Editing a Minibinder Against Coproporphyrinogen III Oxidase

The target is coproporphyrinogen III oxidase from Bacillales.

Target sequence: MALLHEFYLIPSSIDVQDFYRTTKNNDAIIDSVNIHDDMITYIYDSLNWIPSRNPALRGMPHGQGIHYHGITLFDEHSSRDLLRIFTAWRDLFSNSPDIFQLKGQFIINRDEHEILYFDRNEIVDQFETMISMSNYLADGNYYLYYCGI

Starting binder sequence: SEKLSESQRKRFLKSFSLISSAYLIFLSIPEKRAKAMAQFGFYDPEAFKLRYREVTDRFKEYFLN

Backbone model:
Amino acid sequence: MALLHEFYLIPSSIDVQDFYRTTKNNDAIIDSVNIHDDMITYIYDSLNWIPSRNPALRGMPHGQGIHYHGITLFDEHSSRDLLRIFTAWRDLFSNSPDIFQLKGQFIINRDEHEILYFDRNEIVDQFETMISMSNYLADGNYYLYYCGI
Amino acid sequence: SEKLSESQRKRFLKSFSLISSAYLIFLSIPEKRAKAMAQFGFYDPEAFKLRYREVTDRFKEYFLN
């Protein structure tokens, strides 16, 4: 089973803790995408540039980036930066071969970098879904619900 | 089932370690319960329990065939 990060587009009227408790209720989900941990880790620093909210704190205060191990919300304040960041990565990876490699983390006991393999069309499709969902956020009627690993 | 790479295993084990430590605090120290859950974006104790169960089930799947 792949190690995936989950993104769900849901109406902002949904109680986000109820959403998790009901096994991420499918009736409320407008769209969704899963992105492999290798890719999230590769682009991770750029995700810290995106405004976000912490659903566990009173008033869901604004912050930056994701809770890699938990839940993060994106809202209308996130829309522009989500669009810009994911469009830039989509355009960059669209230039790649059909199957492409990226360098992963340095593995000390092997004295080498891990090599990560990706299917270009799969990555581009995932990022296009992120762009599409991010456009919904601008009117303030939606959340992008992120569940990390 | 698909195998995790060495780096994926390390990243998952970090996630498992973090939530396991927080869950121990959640069970044993009432004054720190809210803080332990908030570390993972949860306000609702039942949602947090489900999150812990999900991560534990993934640990079993990845490491205990």
């Amino acid at each position: 089973m792949a190690l995936l990060h989950e993104f769900y587009l849901i109406p902002s009227s949904i109680d986000v803790q109820d959403f998790y408790r009901t096994t991420k209720n499918n009736d409320a989900i407008i769209d969704s995408v899963n992105i492999h941990d290798d890719m999230i880790t590769y682009i991770y620093d750029s995700l810290n540039w995106i405004p976000s909210r912490n659903p566990a704190l009173r008033g869901m205060p604004h912050g930056q980036g994701i809770h890699y191990h938990g839940i993060t919300l994106f809202d209308e304040h996130s829309s522009r930066d989500l669009l810009r960041i994911f469009t830039a990565w989509r355009d960059l990876f669209s230039n790649s071969p059909d199957i492409f490699q990226l360098k992963g983390q340095f593995i000390i006991n092997r004295d080498e970098h891990e090599i990560l393999y990706f299917d270009r069309n799969e990555i581009v499709d995932q990022f296009e879904t992120m762009i599409s969902m991010s456009n919904y956020l601008a009117d303030g009627n939606y959340y992008l619900y992120y569940c990390g690993i | 089932s698909e195998k995790l790479s060495e780096s994926q295993r390390k990243r998952f084990l970090k996630s498992f370690s973090l939530i396991s430590s927080a869950y121990l605090i959640f069970l044993s120290i009432p004054e720190k319960r809210a803080k332990a859950m908030a570390q993972f974006g949860f306000y609702d104790p039942e949602a947090f329990k489900l999150r812990y169960r999900e991560v534990t089930d993934r640990f079993k799947e990845y490491f205990l065939n």

Every structure and outcome here comes from a computed prediction of the interface, not from a measurement.

1. What happens if the binder has isoleucine in place of Leu4 and glutamine in place of Phe42? The calculation strongly disfavors this variant, and the starting design remains the baseline. Binder Leu4 only grazes target Met1 and Leu3, while Phe42, also in a loop, rests against target Tyr20 and Ile71. The variant cannot be placed reliably on the target. A polar amide may suit that hydrophobic patch poorly, but the edits are not tested separately.

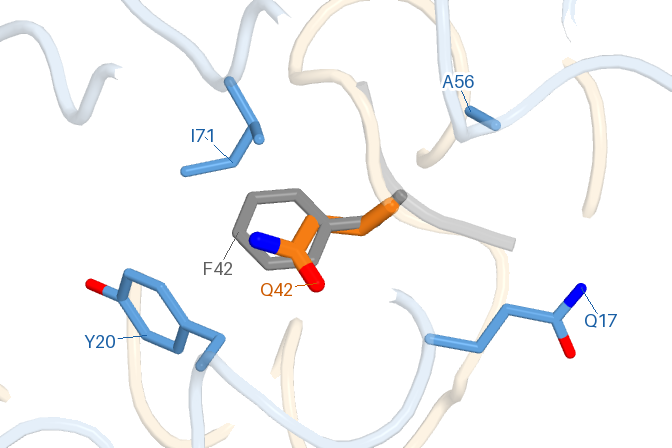
Glutamine (orange) in place of binder Phe42 (gray), with target Gln17, Tyr20, Ala56 and Ile71 in blue. The close-ups each come from a single predicted structure, whose polar contacts are dashed; the description keeps to bonds found in a majority of the models.

2. How does leucine fare in place of Ser15, in the binder's first helix? It is predicted to destabilize the complex. The serine lies against target His69 and hydrogen-bonds to it. Leucine still touches His69 and reaches target Ile149, but cannot form the bond, and binder Leu18 also loses contact with His69. A small polar side chain seems more useful here than added hydrophobic surface.

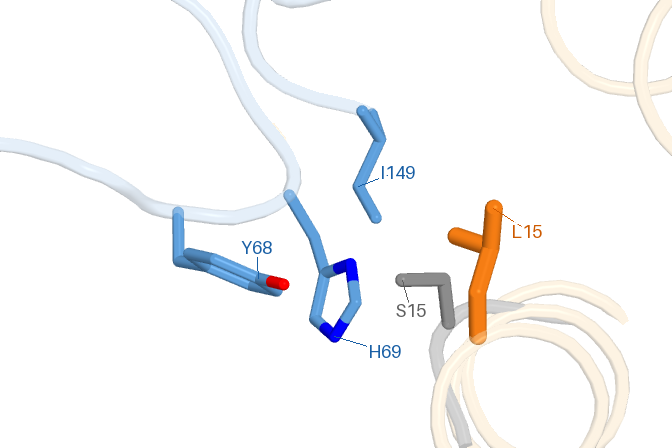
Leucine in place of binder Ser15, with target Tyr68, His69 and Ile149.

3. What about serine in place of Gln8, earlier in the same helix? The calculation favors this edit, and the variant becomes the baseline. Glutamine hydrogen-bonds to target Asp38, whereas serine bonds to Asp37 as well. Nearby, binder Ser5 switches from target Glu114 to Asp38, the backbone of binder Glu6 bonds to Glu114, and binder Ser7 bonds to the backbone of target Gln105. Although some bonds to target Gln17 are lost, the shorter side chain plausibly lets this end of the helix settle better.

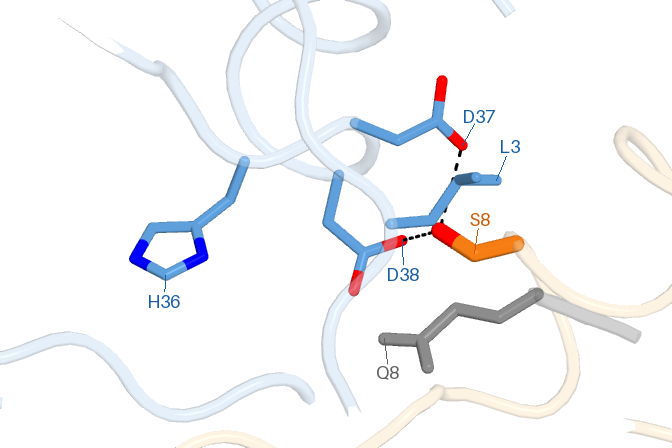
Serine in place of binder Gln8, with target Leu3, His36, Asp37 and Asp38.

4. What if the binder now takes lysine in place of Ser8 and phenylalanine in place of Leu50? By the model, it is far less likely to bind. In the baseline, Ser8 bonds to target Asp37 and Asp38, and Leu50 leans on target Arg21 from the third helix. Lysine might look like a natural partner for aspartates, yet no dependable arrangement of the complex emerges. Either larger side chain could cause crowding, and we cannot tell which is responsible.

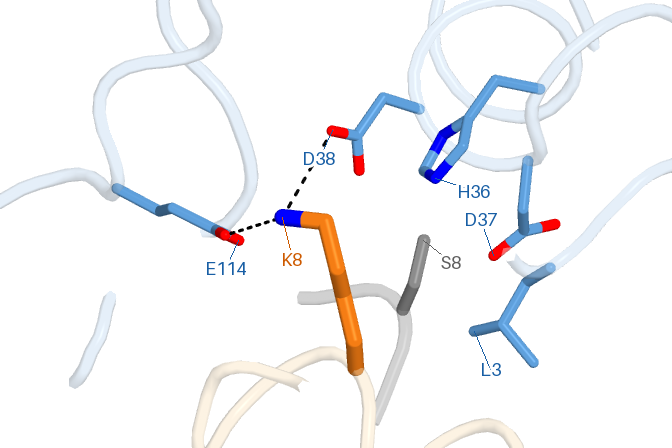
Lysine in place of binder Ser8, with target Leu3, His36, Asp37, Asp38 and Glu114.

5. How does the binder respond to lysine in place of Glu2 together with glutamate in place of Ala38? The pair is disfavored by the calculation. Lys2 removes a negative charge near target Glu122 and makes a backbone hydrogen bond with target Met1. In the second helix, Glu38 presses against target Leu57, which alanine only brushes. Putting a charge beside that hydrophobic residue may outweigh any gain, though the contacts alone do not settle it.

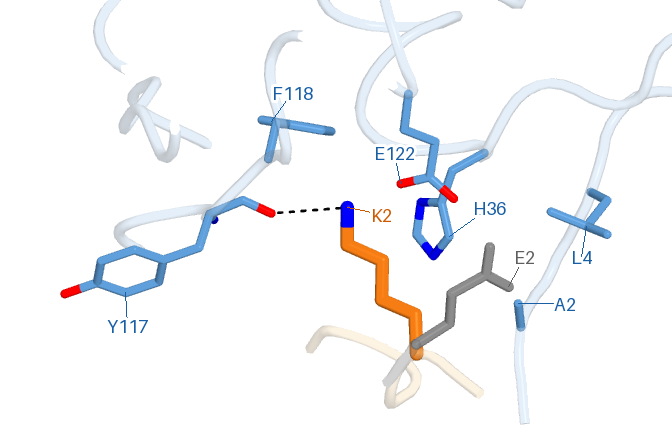
Lysine in place of binder Glu2, with target residues including Ala2, His36 and Glu122.

6. What does phenylalanine do in place of Tyr62, in the binder's third helix? Predicted stability is about the same, and the baseline keeps tyrosine. Either ring lies against target Met1 and Leu3. The hydrogen bond to the backbone of target Ala2 disappears, while binder Arg51 gains one to the backbone of target His69. The hydroxyl appears dispensable when the ring stays.

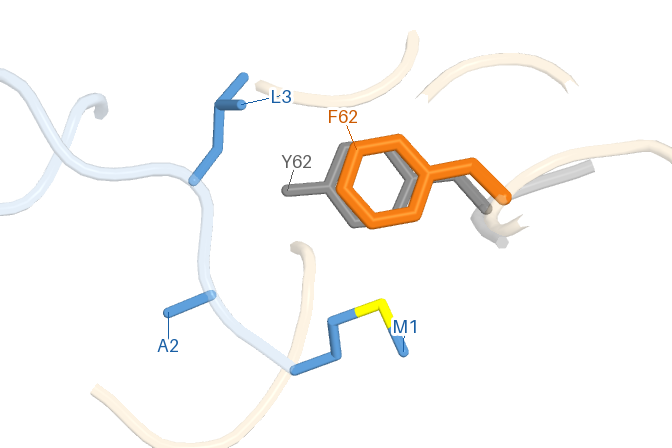
Phenylalanine in place of binder Tyr62, with target Met1, Ala2 and Leu3.

7. And proline in place of Arg11, in the binder's first helix? This edit is predicted to destabilize the complex severely. The arginine forms salt bridges with target Asp37 and Asp38 and hydrogen bonds with target Thr41 and Tyr68. With proline, the model finds no convincing way to dock the binder. Proline lacks both the charge and the backbone amide hydrogen that a helix uses, so lost contacts and distortion may both contribute.

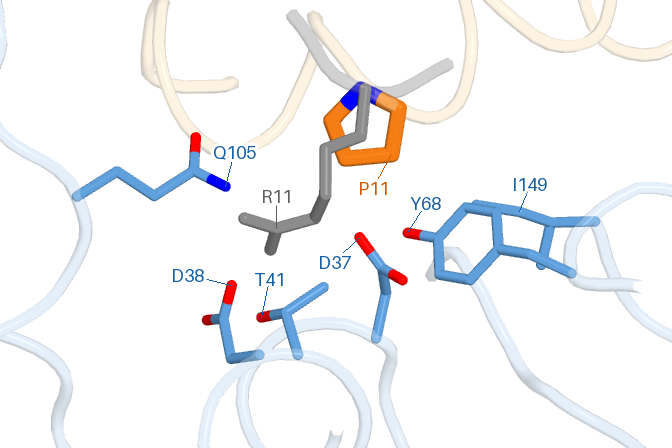
Proline in place of binder Arg11, with target residues including Asp37, Asp38, Thr41 and Tyr68.

8. What comes of isoleucine in place of binder Phe42? The calculation shows no clear preference, so phenylalanine stays. Isoleucine keeps the contact with target Ile71 but gives up target Tyr20, while hydrogen bonds appear elsewhere to target Asn54 and His69. Set beside the earlier variant containing glutamine, this suggests that hydrophobic character matters more here than an aromatic ring.

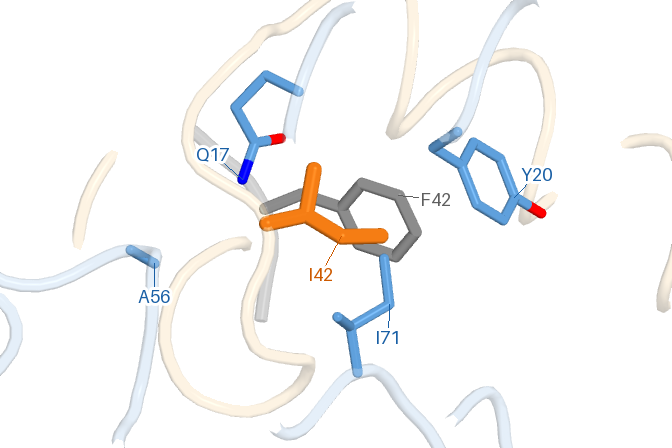
Isoleucine in place of binder Phe42, with target Gln17, Tyr20, Ala56 and Ile71.

9. Where do tryptophan in place of Phe40 and isoleucine in place of Glu46 leave the binder? It is less likely to bind, by the model. Like phenylalanine, Trp40 in the second helix sits against target His69 and shares a backbone hydrogen bond with target Ile71. Ile46, in the third helix, meets target Arg21 more fully than glutamate does. These contacts do not explain the decline; the larger ring or the loss of an acid near arginine might.

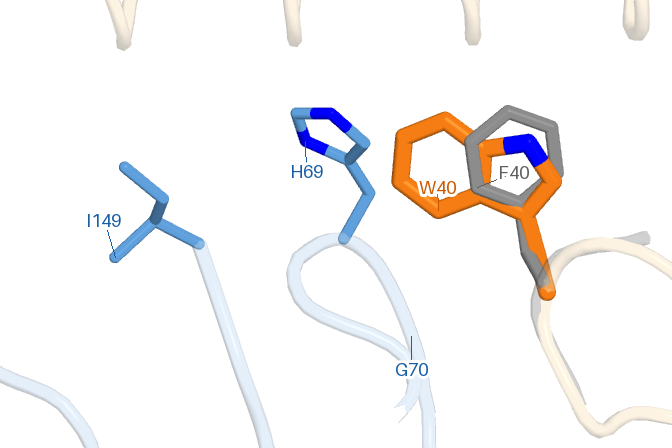
Tryptophan in place of binder Phe40, with target His69, Gly70 and Ile149.

10. What is the effect of leucine in place of Glu61, late in the binder's third helix? Predicted binding is essentially unchanged, and the edit is not carried forward. Both side chains touch target Met1. Elsewhere, binder Arg11 gains packing with target Tyr68, and binder Tyr62 loses it with target Leu3. Position 61 seems to accept either an acidic or a hydrophobic residue.

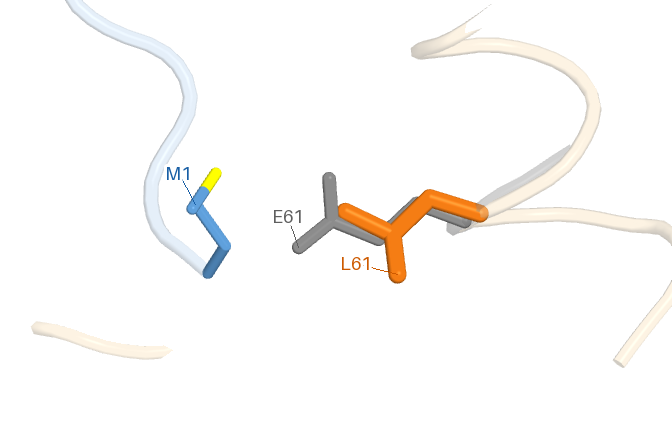
Leucine in place of binder Glu61, with target Met1.

11. How about leucine in place of Ala38, in the binder's second helix? The calculation disfavors it. Alanine only skims target Asn54, Ala56 and Leu57, while leucine makes real contact with Ala56 and Leu57. Binder Glu6 also gains a salt bridge to target Arg110, but binder Ser8 no longer nestles against target Asp37. Since the variant containing Glu38 also falls behind, extra bulk here may shift how the binder sits.

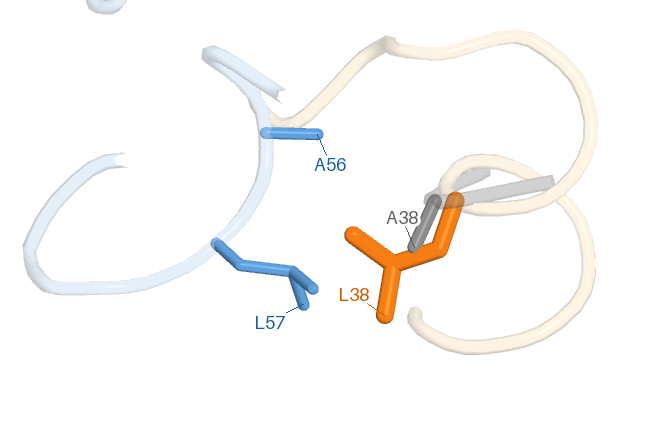
Leucine in place of binder Ala38, with target Ala56 and Leu57.

12. What if the binder's third helix carries valine in place of Glu46 and arginine in place of Leu50? Together they are predicted to destabilize the complex. Position 46 stays at the fringe of target Arg21. Arg50 keeps leucine's contact with Arg21, bonds to its backbone and also reaches target Tyr20. Removing an acid and adding a base beside a target arginine may be electrostatically costly despite those gains, although neither edit is isolated.

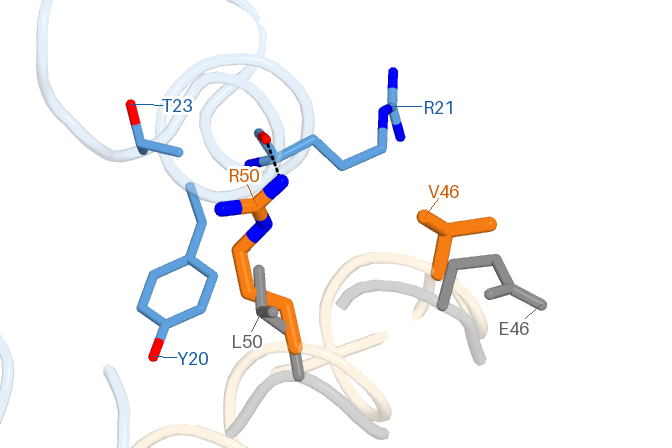
Arginine in place of binder Leu50 and valine in place of Glu46, with target Tyr20, Arg21 and Thr23.

13. In the binder's first helix, what follows from asparagine in place of Ser7 and alanine in place of Lys10? The model makes this variant less likely to bind. Asn7 adds contact with target Gly104 but loses serine's side-chain bond to target Glu114, and Ala10 drops lysine's bond to the backbone of target Phe106. Binder Arg11 also loses its salt bridges to target Asp37 and Asp38. Disruption of this polar network is a plausible cause, whichever edit sets it off.

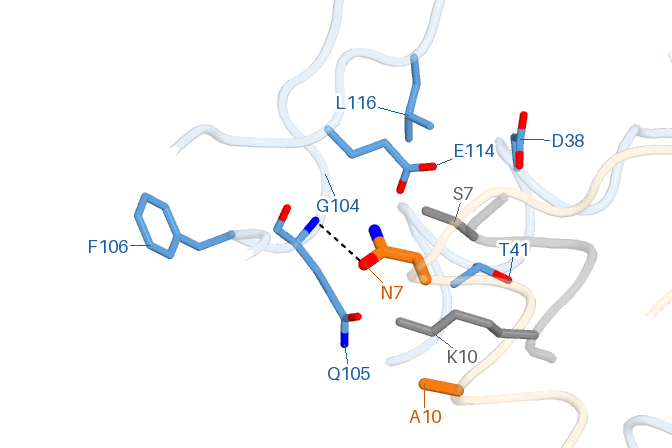
Asparagine in place of binder Ser7 and alanine in place of Lys10, with target residues including Gly104, Gln105, Phe106 and Glu114.

14. What does histidine do in place of Ser5, just before the binder's first helix? It is heavily disfavored by the calculation. Serine hydrogen-bonds to target Asp38, whereas histidine lies against target Glu114 and Leu116. Binder Ser8 loses its packing with target Asp37, and binder Arg11 its bonds to target Thr41 and Tyr68. The small serine probably helps to seat the helix that follows.

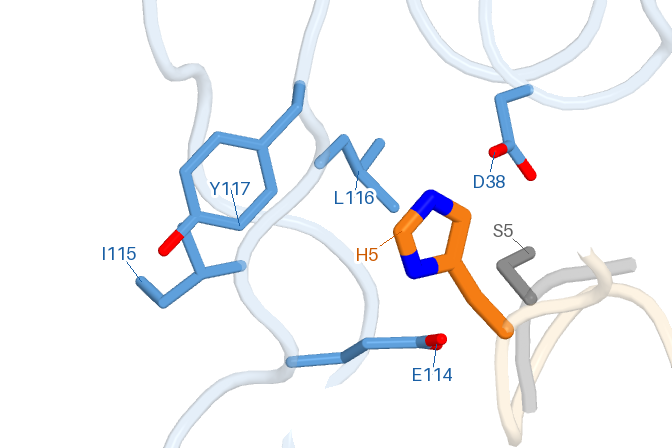
Histidine in place of binder Ser5, with target residues including Asp38, Glu114 and Leu116.

15. How does isoleucine fare in place of binder Lys10? It is predicted to stabilize the complex, and it joins Ser8 in the baseline. Lysine's bond to the backbone of target Phe106 is lost, isoleucine makes only glancing contact with target Gln105 and Ile107, and binder Arg58 parts from target Leu3. The contacts do not account for the gain. Perhaps a sizeable nonpolar side chain suits the neighborhood of Ile107.

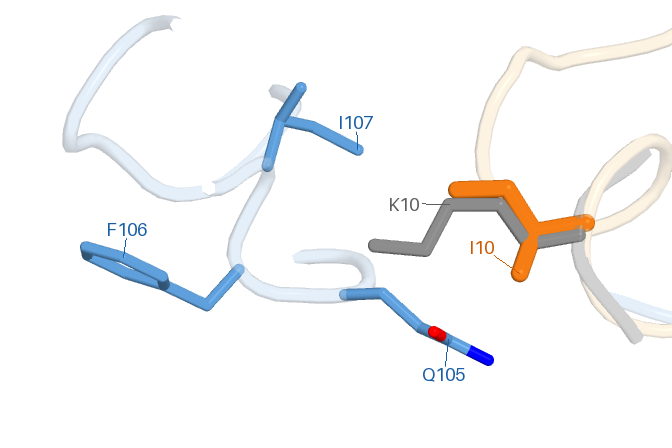
Isoleucine in place of binder Lys10, with target Gln105, Phe106 and Ile107.

16. What about leucine in place of Phe12 with threonine in place of Ser21, both in the binder's first helix? This variant is disfavored by the calculation. Position 21 has no consistent contact with the target before or after. Leu12 touches target Leu3 as phenylalanine does, and binder Arg58 gains contact there, but binder Ser8 and Tyr62 lose theirs. The rearranged packing may be poorer, though this pair alone cannot assign the cause.

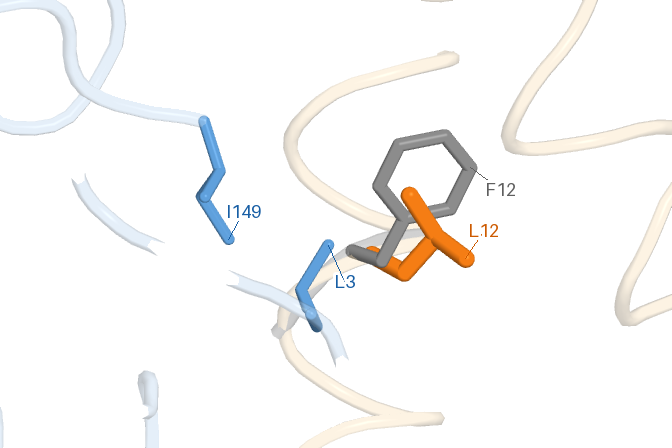
Leucine in place of binder Phe12, with target Leu3 and Ile149.

17. What, then, does leucine in place of binder Phe12 do alone? It too is predicted to destabilize the complex, so the decline does not require Thr21. Again Leu12 and binder Arg58 touch target Leu3, while binder Ser8 and Tyr62 lose contact with it, and Ser8 loses its packing with target Asp37. The larger aromatic ring appears to organize this patch better than leucine can.

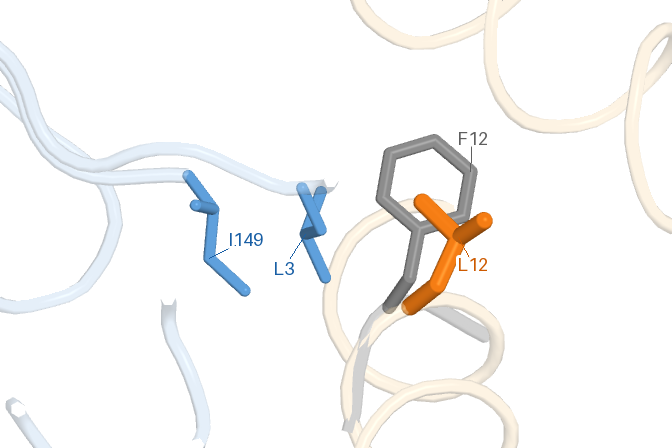
Leucine in place of binder Phe12 as a single edit, with target Leu3 and Ile149.

18. What happens with lysine in place of Glu6, at the start of the binder's first helix? Binding becomes less likely, by the model. The backbone bond to target Glu114 survives, but the side chain now rests on Glu114 instead of target Ile107 and brings its positive charge near target Arg110. Repulsion from that arginine is a reasonable explanation.

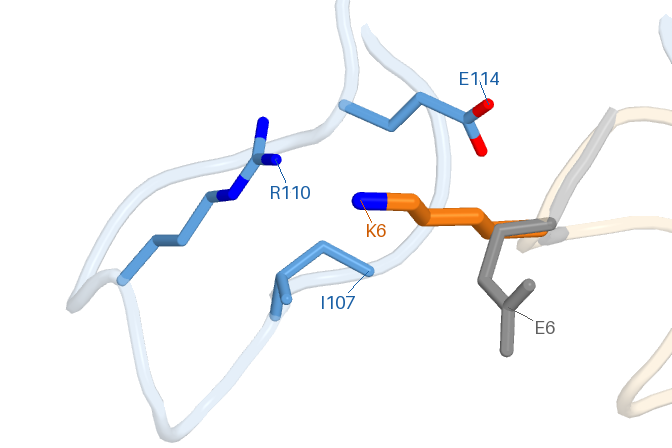
Lysine in place of binder Glu6, with target Ile107, Arg110 and Glu114.

19. How does the binder fare with serine in place of Tyr43 and phenylalanine in place of Arg51? The calculation favors the pair, and both enter the baseline. In the loop, Ser43 keeps contact with target Ala56 and hydrogen-bonds to target Gln17 instead of Asp15. In the third helix, Phe51 gives up arginine's bonds to the target backbone and fits against target Tyr20, His69, Gly70 and Ile149. A ring may fill this site without the cost of burying a charge, but the credit cannot be divided between the edits.

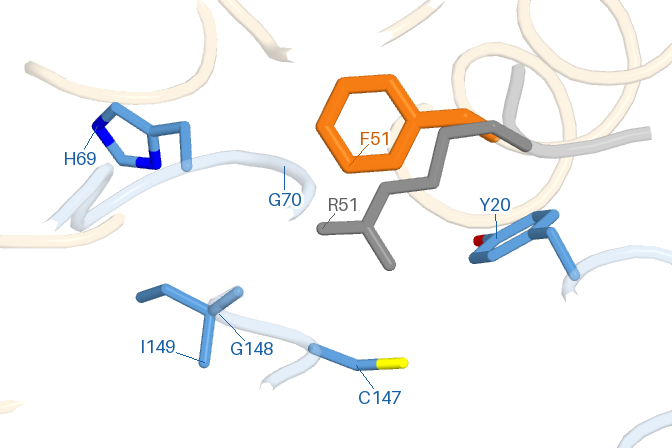
Phenylalanine in place of binder Arg51, with target residues including Tyr20, His69, Gly70 and Ile149.

The best design overall has serine in place of Gln8, isoleucine in place of Lys10, serine in place of Tyr43 and phenylalanine in place of Arg51. The calculation favors it over the start by a wide margin, and its interface is predicted with confidence.

Final binder sequence: SEKLSESSRIRFLKSFSLISSAYLIFLSIPEKRAKAMAQFGFSDPEAFKLFYREVTDRFKEYFLN

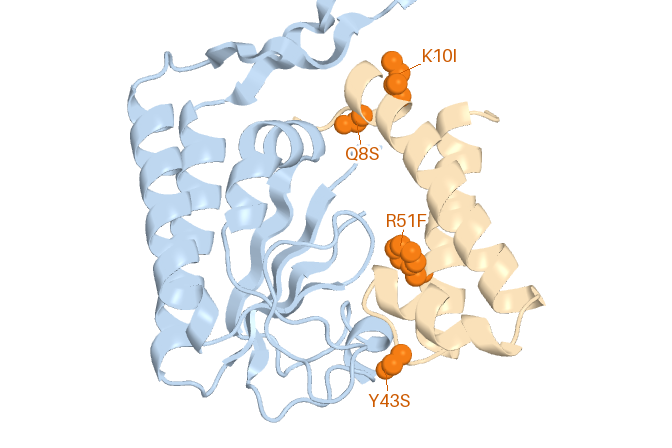
The whole final complex, with the target pale blue, the binder pale orange and the side chains that differ from the start as orange spheres.

So what does this target want from a binder? Around target Asp37, Asp38 and Glu114, the predictions favor small hydrogen-bonding side chains, with serines at binder positions 5, 7 and 8 and Arg11 supplying salt bridges. The evidence for Ser7 comes from a paired edit. Along the same helix, they favor glutamate over lysine at 6, isoleucine over lysine at 10, Phe12 against target Leu3 and Ser15 bonded to target His69.

Around target Tyr20, His69 and Ile71, the predictions favor hydrophobic packing, supplied by binder Phe40, Phe42, Leu50 and Phe51, the last tested only alongside Ser43. Isoleucine serves about equally well at 42, as do leucine at 61 and phenylalanine at 62.

The predictions argue against proline at binder position 11, a smaller side chain at 12, and added bulk at 5, 15 or 38. Paired edits also suggest avoiding lysine at 8, a polar residue at 42 and extra positive charge near target Arg21.